Designing a minibinder for a CsbD-like protein

The binder covers part of a helix and the adjoining loop on its target, a bacterial CsbD-like domain-containing protein. All structures and outcomes here are computed, so every effect on binding is a prediction rather than a measurement.

Target sequence: MNWDRIEGNWRQLKGKAIEQWGKLTDDDFDRMDGKREQLVGRIQEAYGIGRDEAERQVQDWSDRLQ

Starting binder, 79 residues: PPNGRPLTEEEKQRATQEILRRAAEEIRRLKLQGKEEEDVVVAAIRLAQKLIKEAGLNDEDAQAVIQEVAKIARQPLPQ

Structure prediction before any mutation:
């Protein structure tokens, strides 16, 4: 799924995102408003991982949203 | 739960089983109330996160439990 569609469906995708990144809160996901850059940043912070790894996880997750 | 020491494998398994049992009960309750699937998934994961923290599971085991809870929440109720 491309990011324009993810952003437009963000409220409906929250459960799938929380399933993937269980350390992020409901409020975290609501405040992101479907912005890819916000999601990458919160994953980096919550999981203590580098940007390249967080971006890889986000890309893999978005590719599975078909 | 022991304070400050790593859990044994048996303690991890008992905690995991109890968390999954409680999550399945909550999932059943919410589905019988007619809650939408994504609302059930979010609520079940939040319960699991609370119980994970109380049990002291490490991040790897915690993520595995969360994924199993979400899987259960997306399945139809057993009959």
């Amino acid at each position: 799924m491309n990011w324009d569609r993810i952003e437009g469906n963000w409220r409906q995708l929250k459960g799938k995102a929380i399933e993937q990144w269980g350390k992020l809160t409901d409020d975290d996901f609501d405040r992101m408003d479907g912005k890819r850059e916000q999601l990458v940043g919160r994953i980096q912070e919550a999981y203590g991982i580098g940007r390249d790894e967080a971006e890889r996880q986000v890309q893999d997750w978005s590719d599975r949203l078909q | 739960p022991p304070n400050g020491r790593p859990l044994t494998e048996e303690e991890k398994q008992r905690a995991t089983q109890e968390i999954l049992r409680r999550a399945a009960e909550e999932i059943r309750r919410l589905k019988l109330q007619g809650k939408e699937e994504e609302d059930v998934v979010v609520a079940a994961i939040r319960l699991a996160q609370k119980l994970i923290k109380e049990a002291g599971l490490n991040d790897e085991d915690a993520q595995a439990v969360i994924q199993e809870v979400a899987k259960i929440a997306r399945q139809p109720l057993p009959q």

The binder faces the target with its second and third helices. Each variant is made from the incumbent, the best design so far, and displaces it only by outperforming it. Replacements always refer to the binder.

1. What happens when E38N and A70W are made together? E38, in helix 2, grazes target Q12, G15 and K16, while A70, in helix 3, packs against target E19. Predicted affinity falls, and no reliable binding pose emerges. Tryptophan may be too bulky for an alanine's space, but either replacement could be responsible.

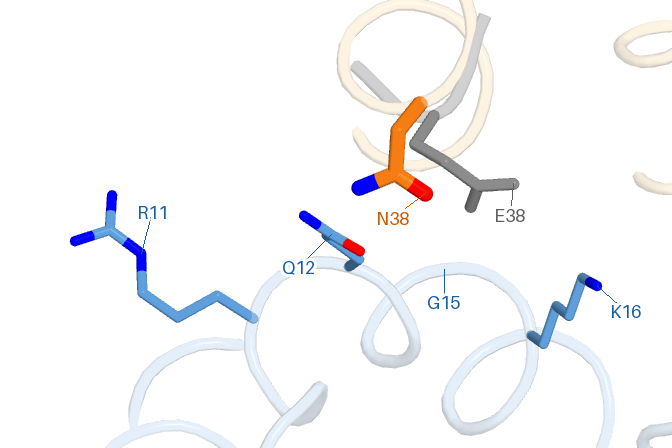
E38N laid onto the earlier pose near target R11, Q12, G15 and K16, with the old side chain gray, the new one orange and target residues blue. These views use one predicted model apiece and draw its polar contacts as dashes; the text goes by what most predictions agree on, which may be fewer bonds.

2. How does L32R fare, at a helix 1 position with no steady target contact? Predicted affinity is essentially unchanged, and the starting design stays. The arginine finds no lasting partner either, which probably explains why the added charge matters so little.

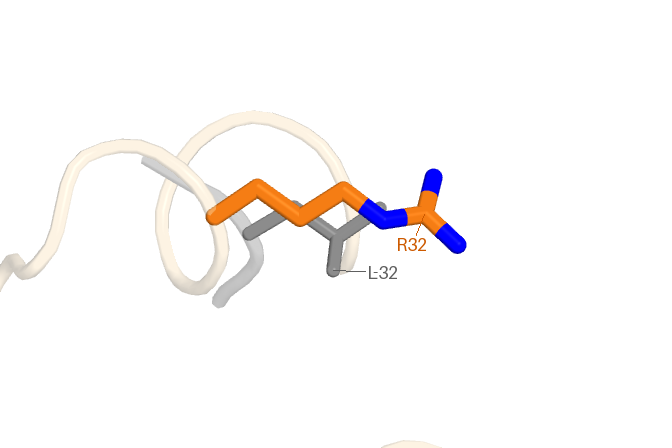
L32R, with no target residue close enough to draw.

3. Binder R74, in helix 3, forms a salt bridge with target E19. What does R74Q do? It is predicted to weaken binding, and the complex cannot be modeled with confidence. Glutamine can donate hydrogen bonds but lacks the positive charge that likely holds this glutamate.

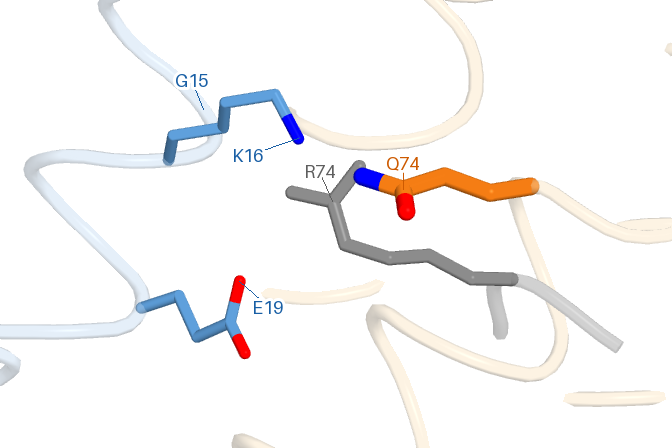
R74Q beside target G15, K16 and E19.

4. What follows from A70P, where the alanine rests against target E19? The variant underperforms in silico and has no dependable pose. Proline lacks the backbone NH that a helix uses for hydrogen bonding, so it may distort helix 3 just where it meets the target.

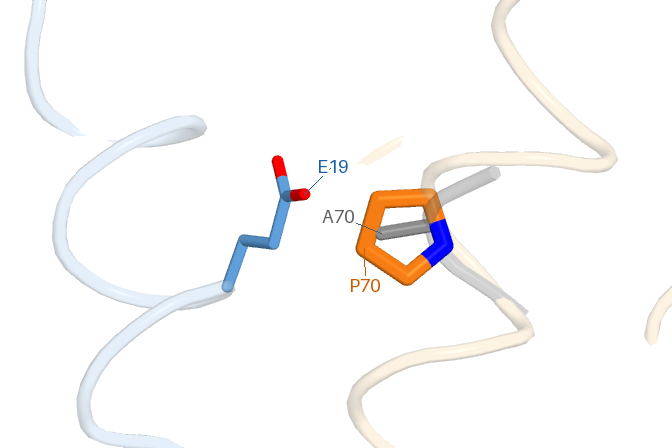
A70P placed on the earlier pose, with target E19.

5. Binder Q67, also in helix 3, only brushes target E19. What is the effect of Q67Y? Predicted affinity rises, and this variant becomes the incumbent. The tyrosine packs against E19, probably because its broad ring covers the glutamate's carbon chain better than flexible glutamine does.

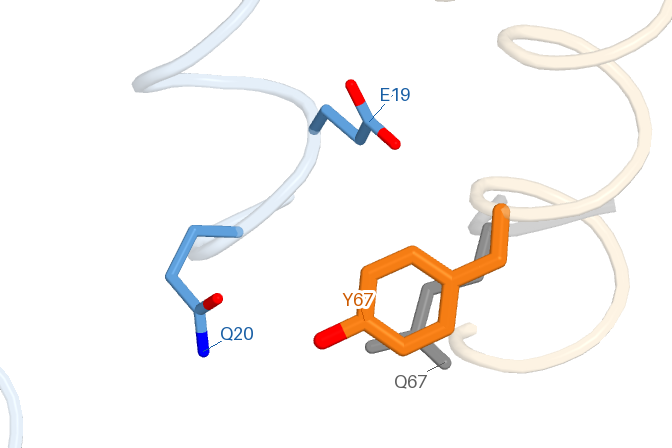
Q67Y beside target E19 and Q20.

6. How does Q49F compare, given that this helix 2 glutamine hydrogen-bonds to the backbone of target G22? Predicted affinity falls sharply, with no convincing pose. Phenylalanine cannot replace that bond, and its ring may crowd the target's loop.

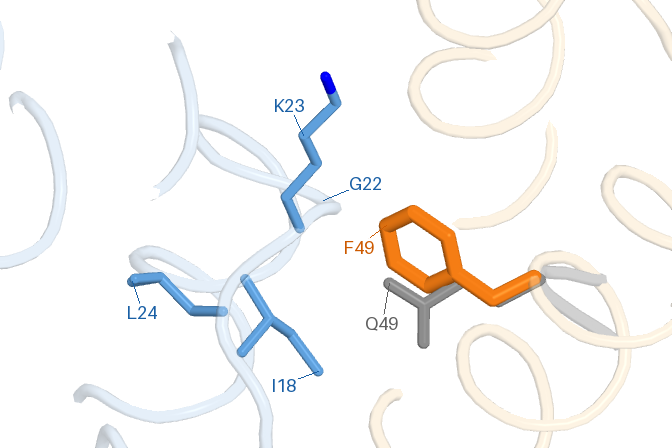
Q49F overlaid on the earlier pose near target I18, G22, K23 and L24.

7. What about Q49E with A70S, changing both the partner of the target's G22 backbone and the alanine against target E19? The pair is predicted to weaken binding greatly, and its placement is uncertain. Glutamate keeps glutamine's shape but loses its hydrogen-bond donor, while serine makes a packing site polar. Either could hurt.

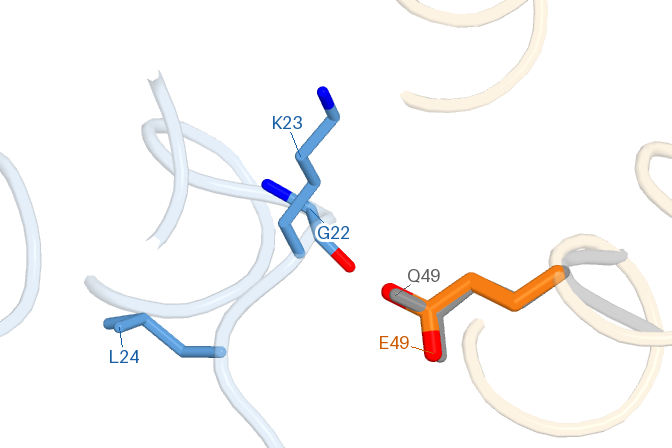
Q49E placed on the earlier pose near target G22, K23 and L24.

8. Binder R46, in helix 2, packs on target I18, hydrogen-bonds to the L24 backbone and forms a salt bridge with D26. Binder D59, in helix 3, has a salt bridge to target K23. What do R46T and D59W do together? Predicted affinity rises steeply, and both are carried forward. T46 just skims D26, while W59 lies against G22 and K23. Elsewhere, binder V42 gains packing on D26, I66 gains packing on G22, and Q49 now bonds to the L24 backbone. Tryptophan suits an exposed glycine and a lysine's carbon chain, and the shorter threonine may let the loop settle closer. Together these changes seem to outweigh the lost salt bridges, though the credit cannot be divided.

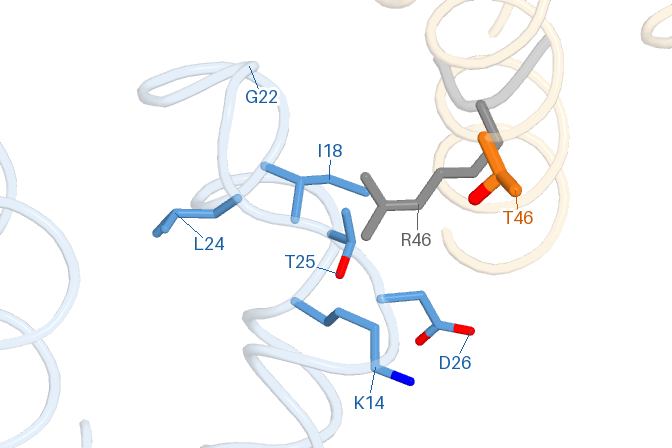
R46T among target K14, I18, G22, L24, T25 and D26.

9. Binder V42, in helix 2, now packs on target K14, I18 and D26, and Y67 on target E19. How do V42N and Y67F fare? The variant underperforms badly in silico, without a trustworthy pose. Asparagine puts a polar amide against nonpolar I18, a plausible cause, but the loss of tyrosine's hydroxyl may also contribute.

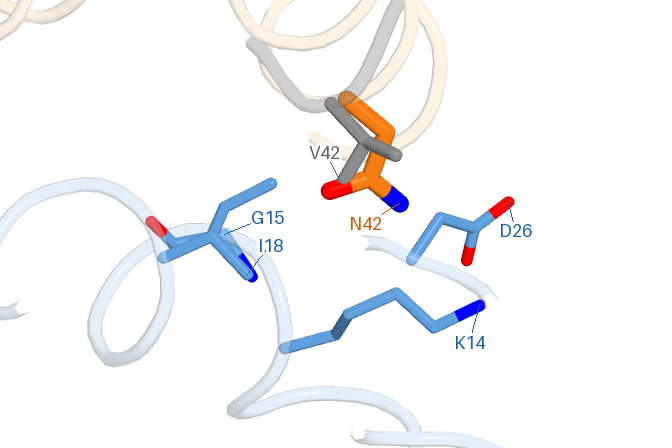
V42N laid onto the earlier pose near target K14, G15, I18 and D26.

10. What comes of P1S, in the binder's opening loop, where proline makes no steady target contact? It is predicted to strengthen binding and joins the incumbent. Serine has no lasting contact either, so the interface does not explain the gain.

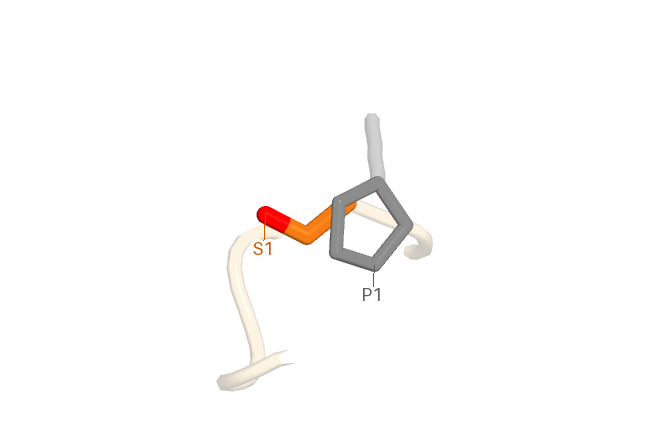
P1S, with no target residue near enough to show.

11. Binder Q63, in helix 3, hydrogen-bonds to the backbone of target E19 and G22. What does Q63V do? Predicted affinity falls a long way, and no pose is well supported. Valine is shorter and has no polar side-chain group, so it presumably leaves those backbone groups without their partner.

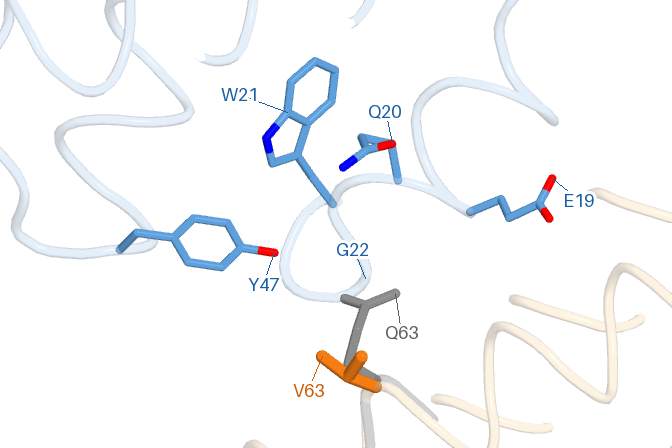
Q63V overlaid on the earlier pose near target E19, Q20, W21, G22 and Y47.

12. How does V41L change things, where the helix 2 valine sits against target G15? Predicted affinity falls. Leucine still packs on G15, and binder R74 no longer lies close to the like-charged target K16, so the contacts offer no clear explanation. Perhaps the larger side chain holds the helices slightly apart.

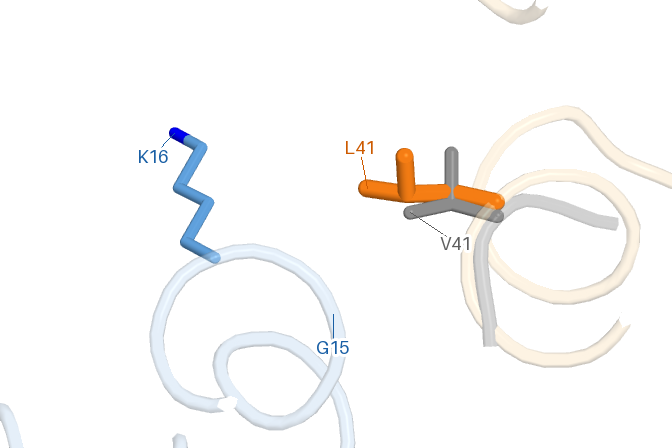
V41L beside target G15 and K16.

13. Binder I66, in helix 3, packs on target E19 and G22. What is the result of I66N? It is predicted to weaken binding substantially, leaving the pose in doubt. Asparagine is similar in size but polar, which suggests that this spot needs nonpolar packing.

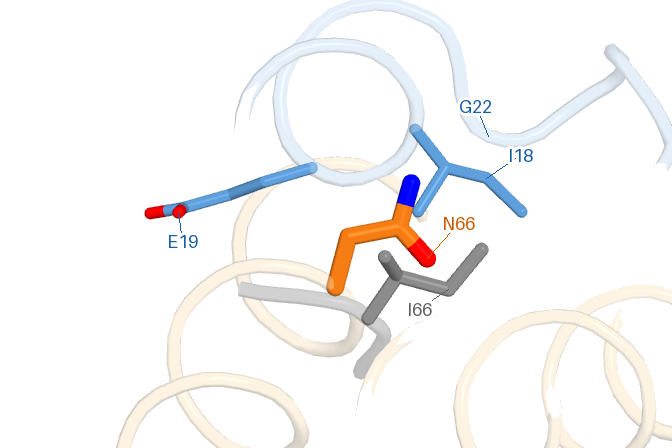
I66N beside target I18, E19 and G22.

14. What if E38Q accompanies I66Q, altering the light contact with target Q12, G15 and K16 and the packing on target E19 and G22? This variant does far worse in silico and yields no reliable pose. Another amide at 66 fits the reading of variant 13, although removing the charge at 38 could also matter.

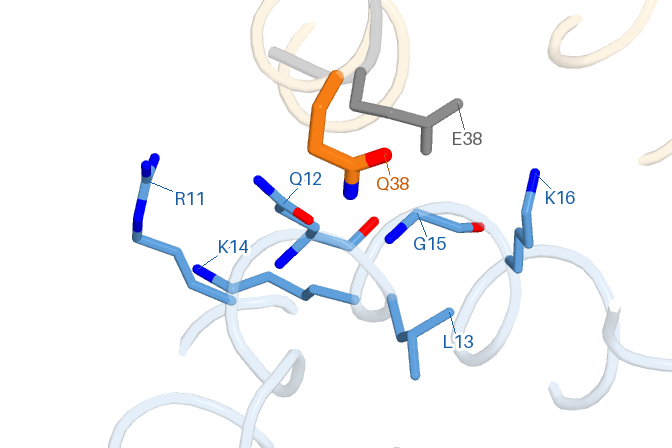
E38Q placed on the earlier pose, with target R11 through K16.

15. How do I66V and R74Y perform? I66 lies against target E19 and G22, while R74 pairs with target E19 and sits near K16, another positive charge. Predicted affinity falls heavily, with no secure placement. Valine trims the packing surface and tyrosine cannot form the salt bridge, but their effects are not separable here.

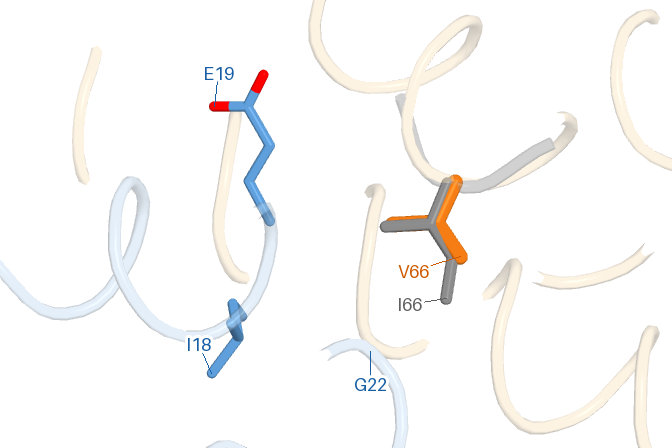
I66V laid onto the earlier pose near target I18, E19 and G22.

16. What does R74L do alone, replacing the arginine that is attracted to target E19 and repelled by target K16? It is predicted to weaken binding severely, and the pose is unresolved. Glutamine, tyrosine and leucine all lack the positive charge, so the salt bridge appears to be worth more than relief from the repulsion.

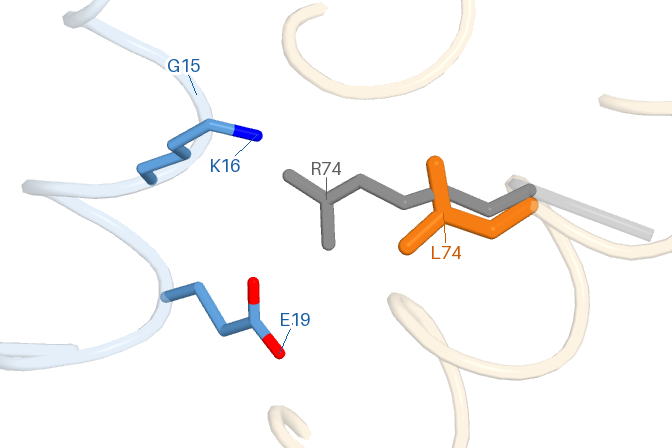
R74L overlaid on the earlier pose near target G15, K16 and E19.

17. What happens with E38N and W59D, where E38 grazes target Q12, G15 and K16, and W59 covers target G22 and K23? The variant underperforms by a wide margin in silico, with no credible pose. Restoring aspartate removes the ring's broad contact, a likely cost, but E38N prevents a clean test of the tryptophan.

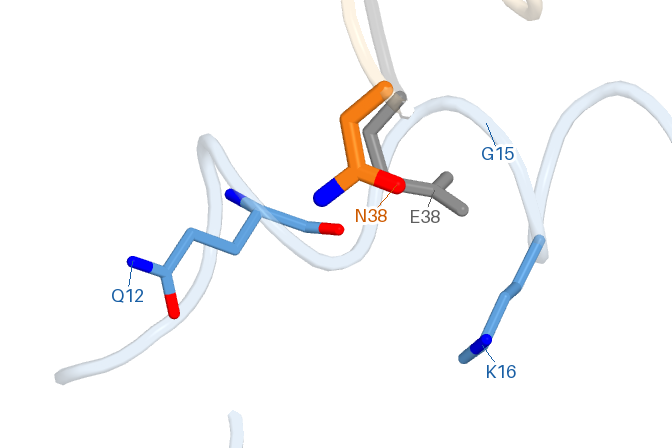
E38N placed on the earlier pose near target Q12, G15 and K16.

18. Binder V42 packs on target K14, I18 and D26, and Q49 bonds to the backbone of target G22 and L24. How do V42F and Q49I fare? Predicted affinity falls drastically, and the complex has no well-defined arrangement. Phenylalanine may overfill the valine's site, while isoleucine cannot make glutamine's hydrogen bonds. Either might suffice.

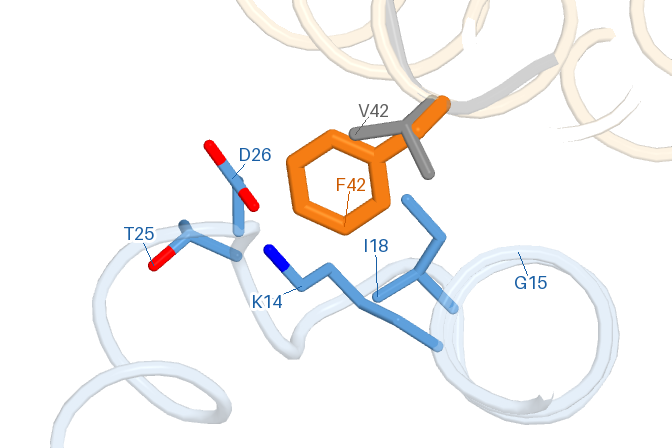
V42F laid onto the earlier pose near target K14, G15, I18, T25 and D26.

19. What does E38F do by itself, at the position that lightly touches target Q12, G15 and K16? It is predicted to weaken binding greatly, and no dependable pose results. Such faint contacts do not readily explain the loss. Every replacement tried here removes a negative charge, which may complement nearby lysine and arginine side chains on the target, though the ring's bulk could also interfere.

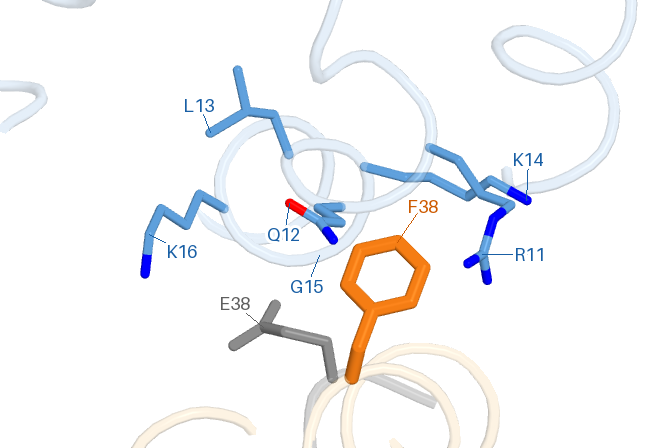
E38F overlaid on the earlier pose, with target R11 through K16.

The best design overall is variant 10, carrying P1S, R46T, D59W and Q67Y. It far outperforms the starting design in silico, and its interface is modeled with confidence.

Final binder: SPNGRPLTEEEKQRATQEILRRAAEEIRRLKLQGKEEEDVVVAAITLAQKLIKEAGLNWEDAQAVIYEVAKIARQPLPQ

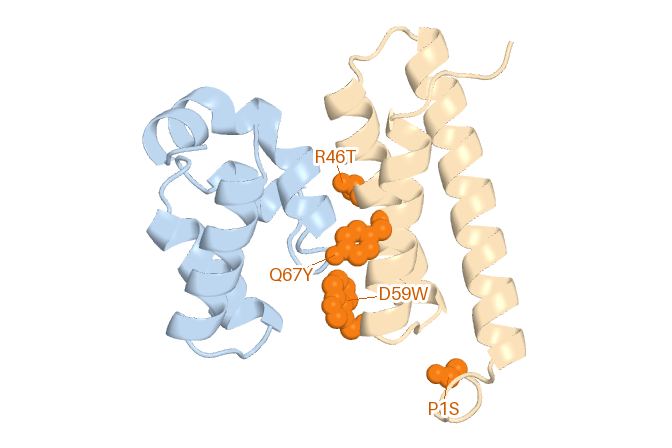
The whole final complex, with the target pale blue, the binder pale orange and side chains that differ from the start as orange spheres.

The predictions favor a binder that packs closely along the target's helix and hydrogen-bonds to backbone at the helix end and in the following loop. Target E19 is central: it is met by binder I45, nonpolar I66, small A70 and aromatic Y67, with positively charged R74 supplying a salt bridge. Glutamines at binder positions 49 and 63 suit the backbone of target E19, G22 and L24. Compact nonpolar V41 fits against target G15, and V42 and I45 cover target I18, although V42 was only replaced alongside other changes. Tryptophan at 59, over target G22 and K23, is favored in combination with a short threonine at 46.

The predictions argue against removing the charge at 74, putting nonpolar residues at 49 or 63, making 66 polar, enlarging 41 or placing proline at 70. They also favor keeping glutamate at 38, despite its light contact with the target.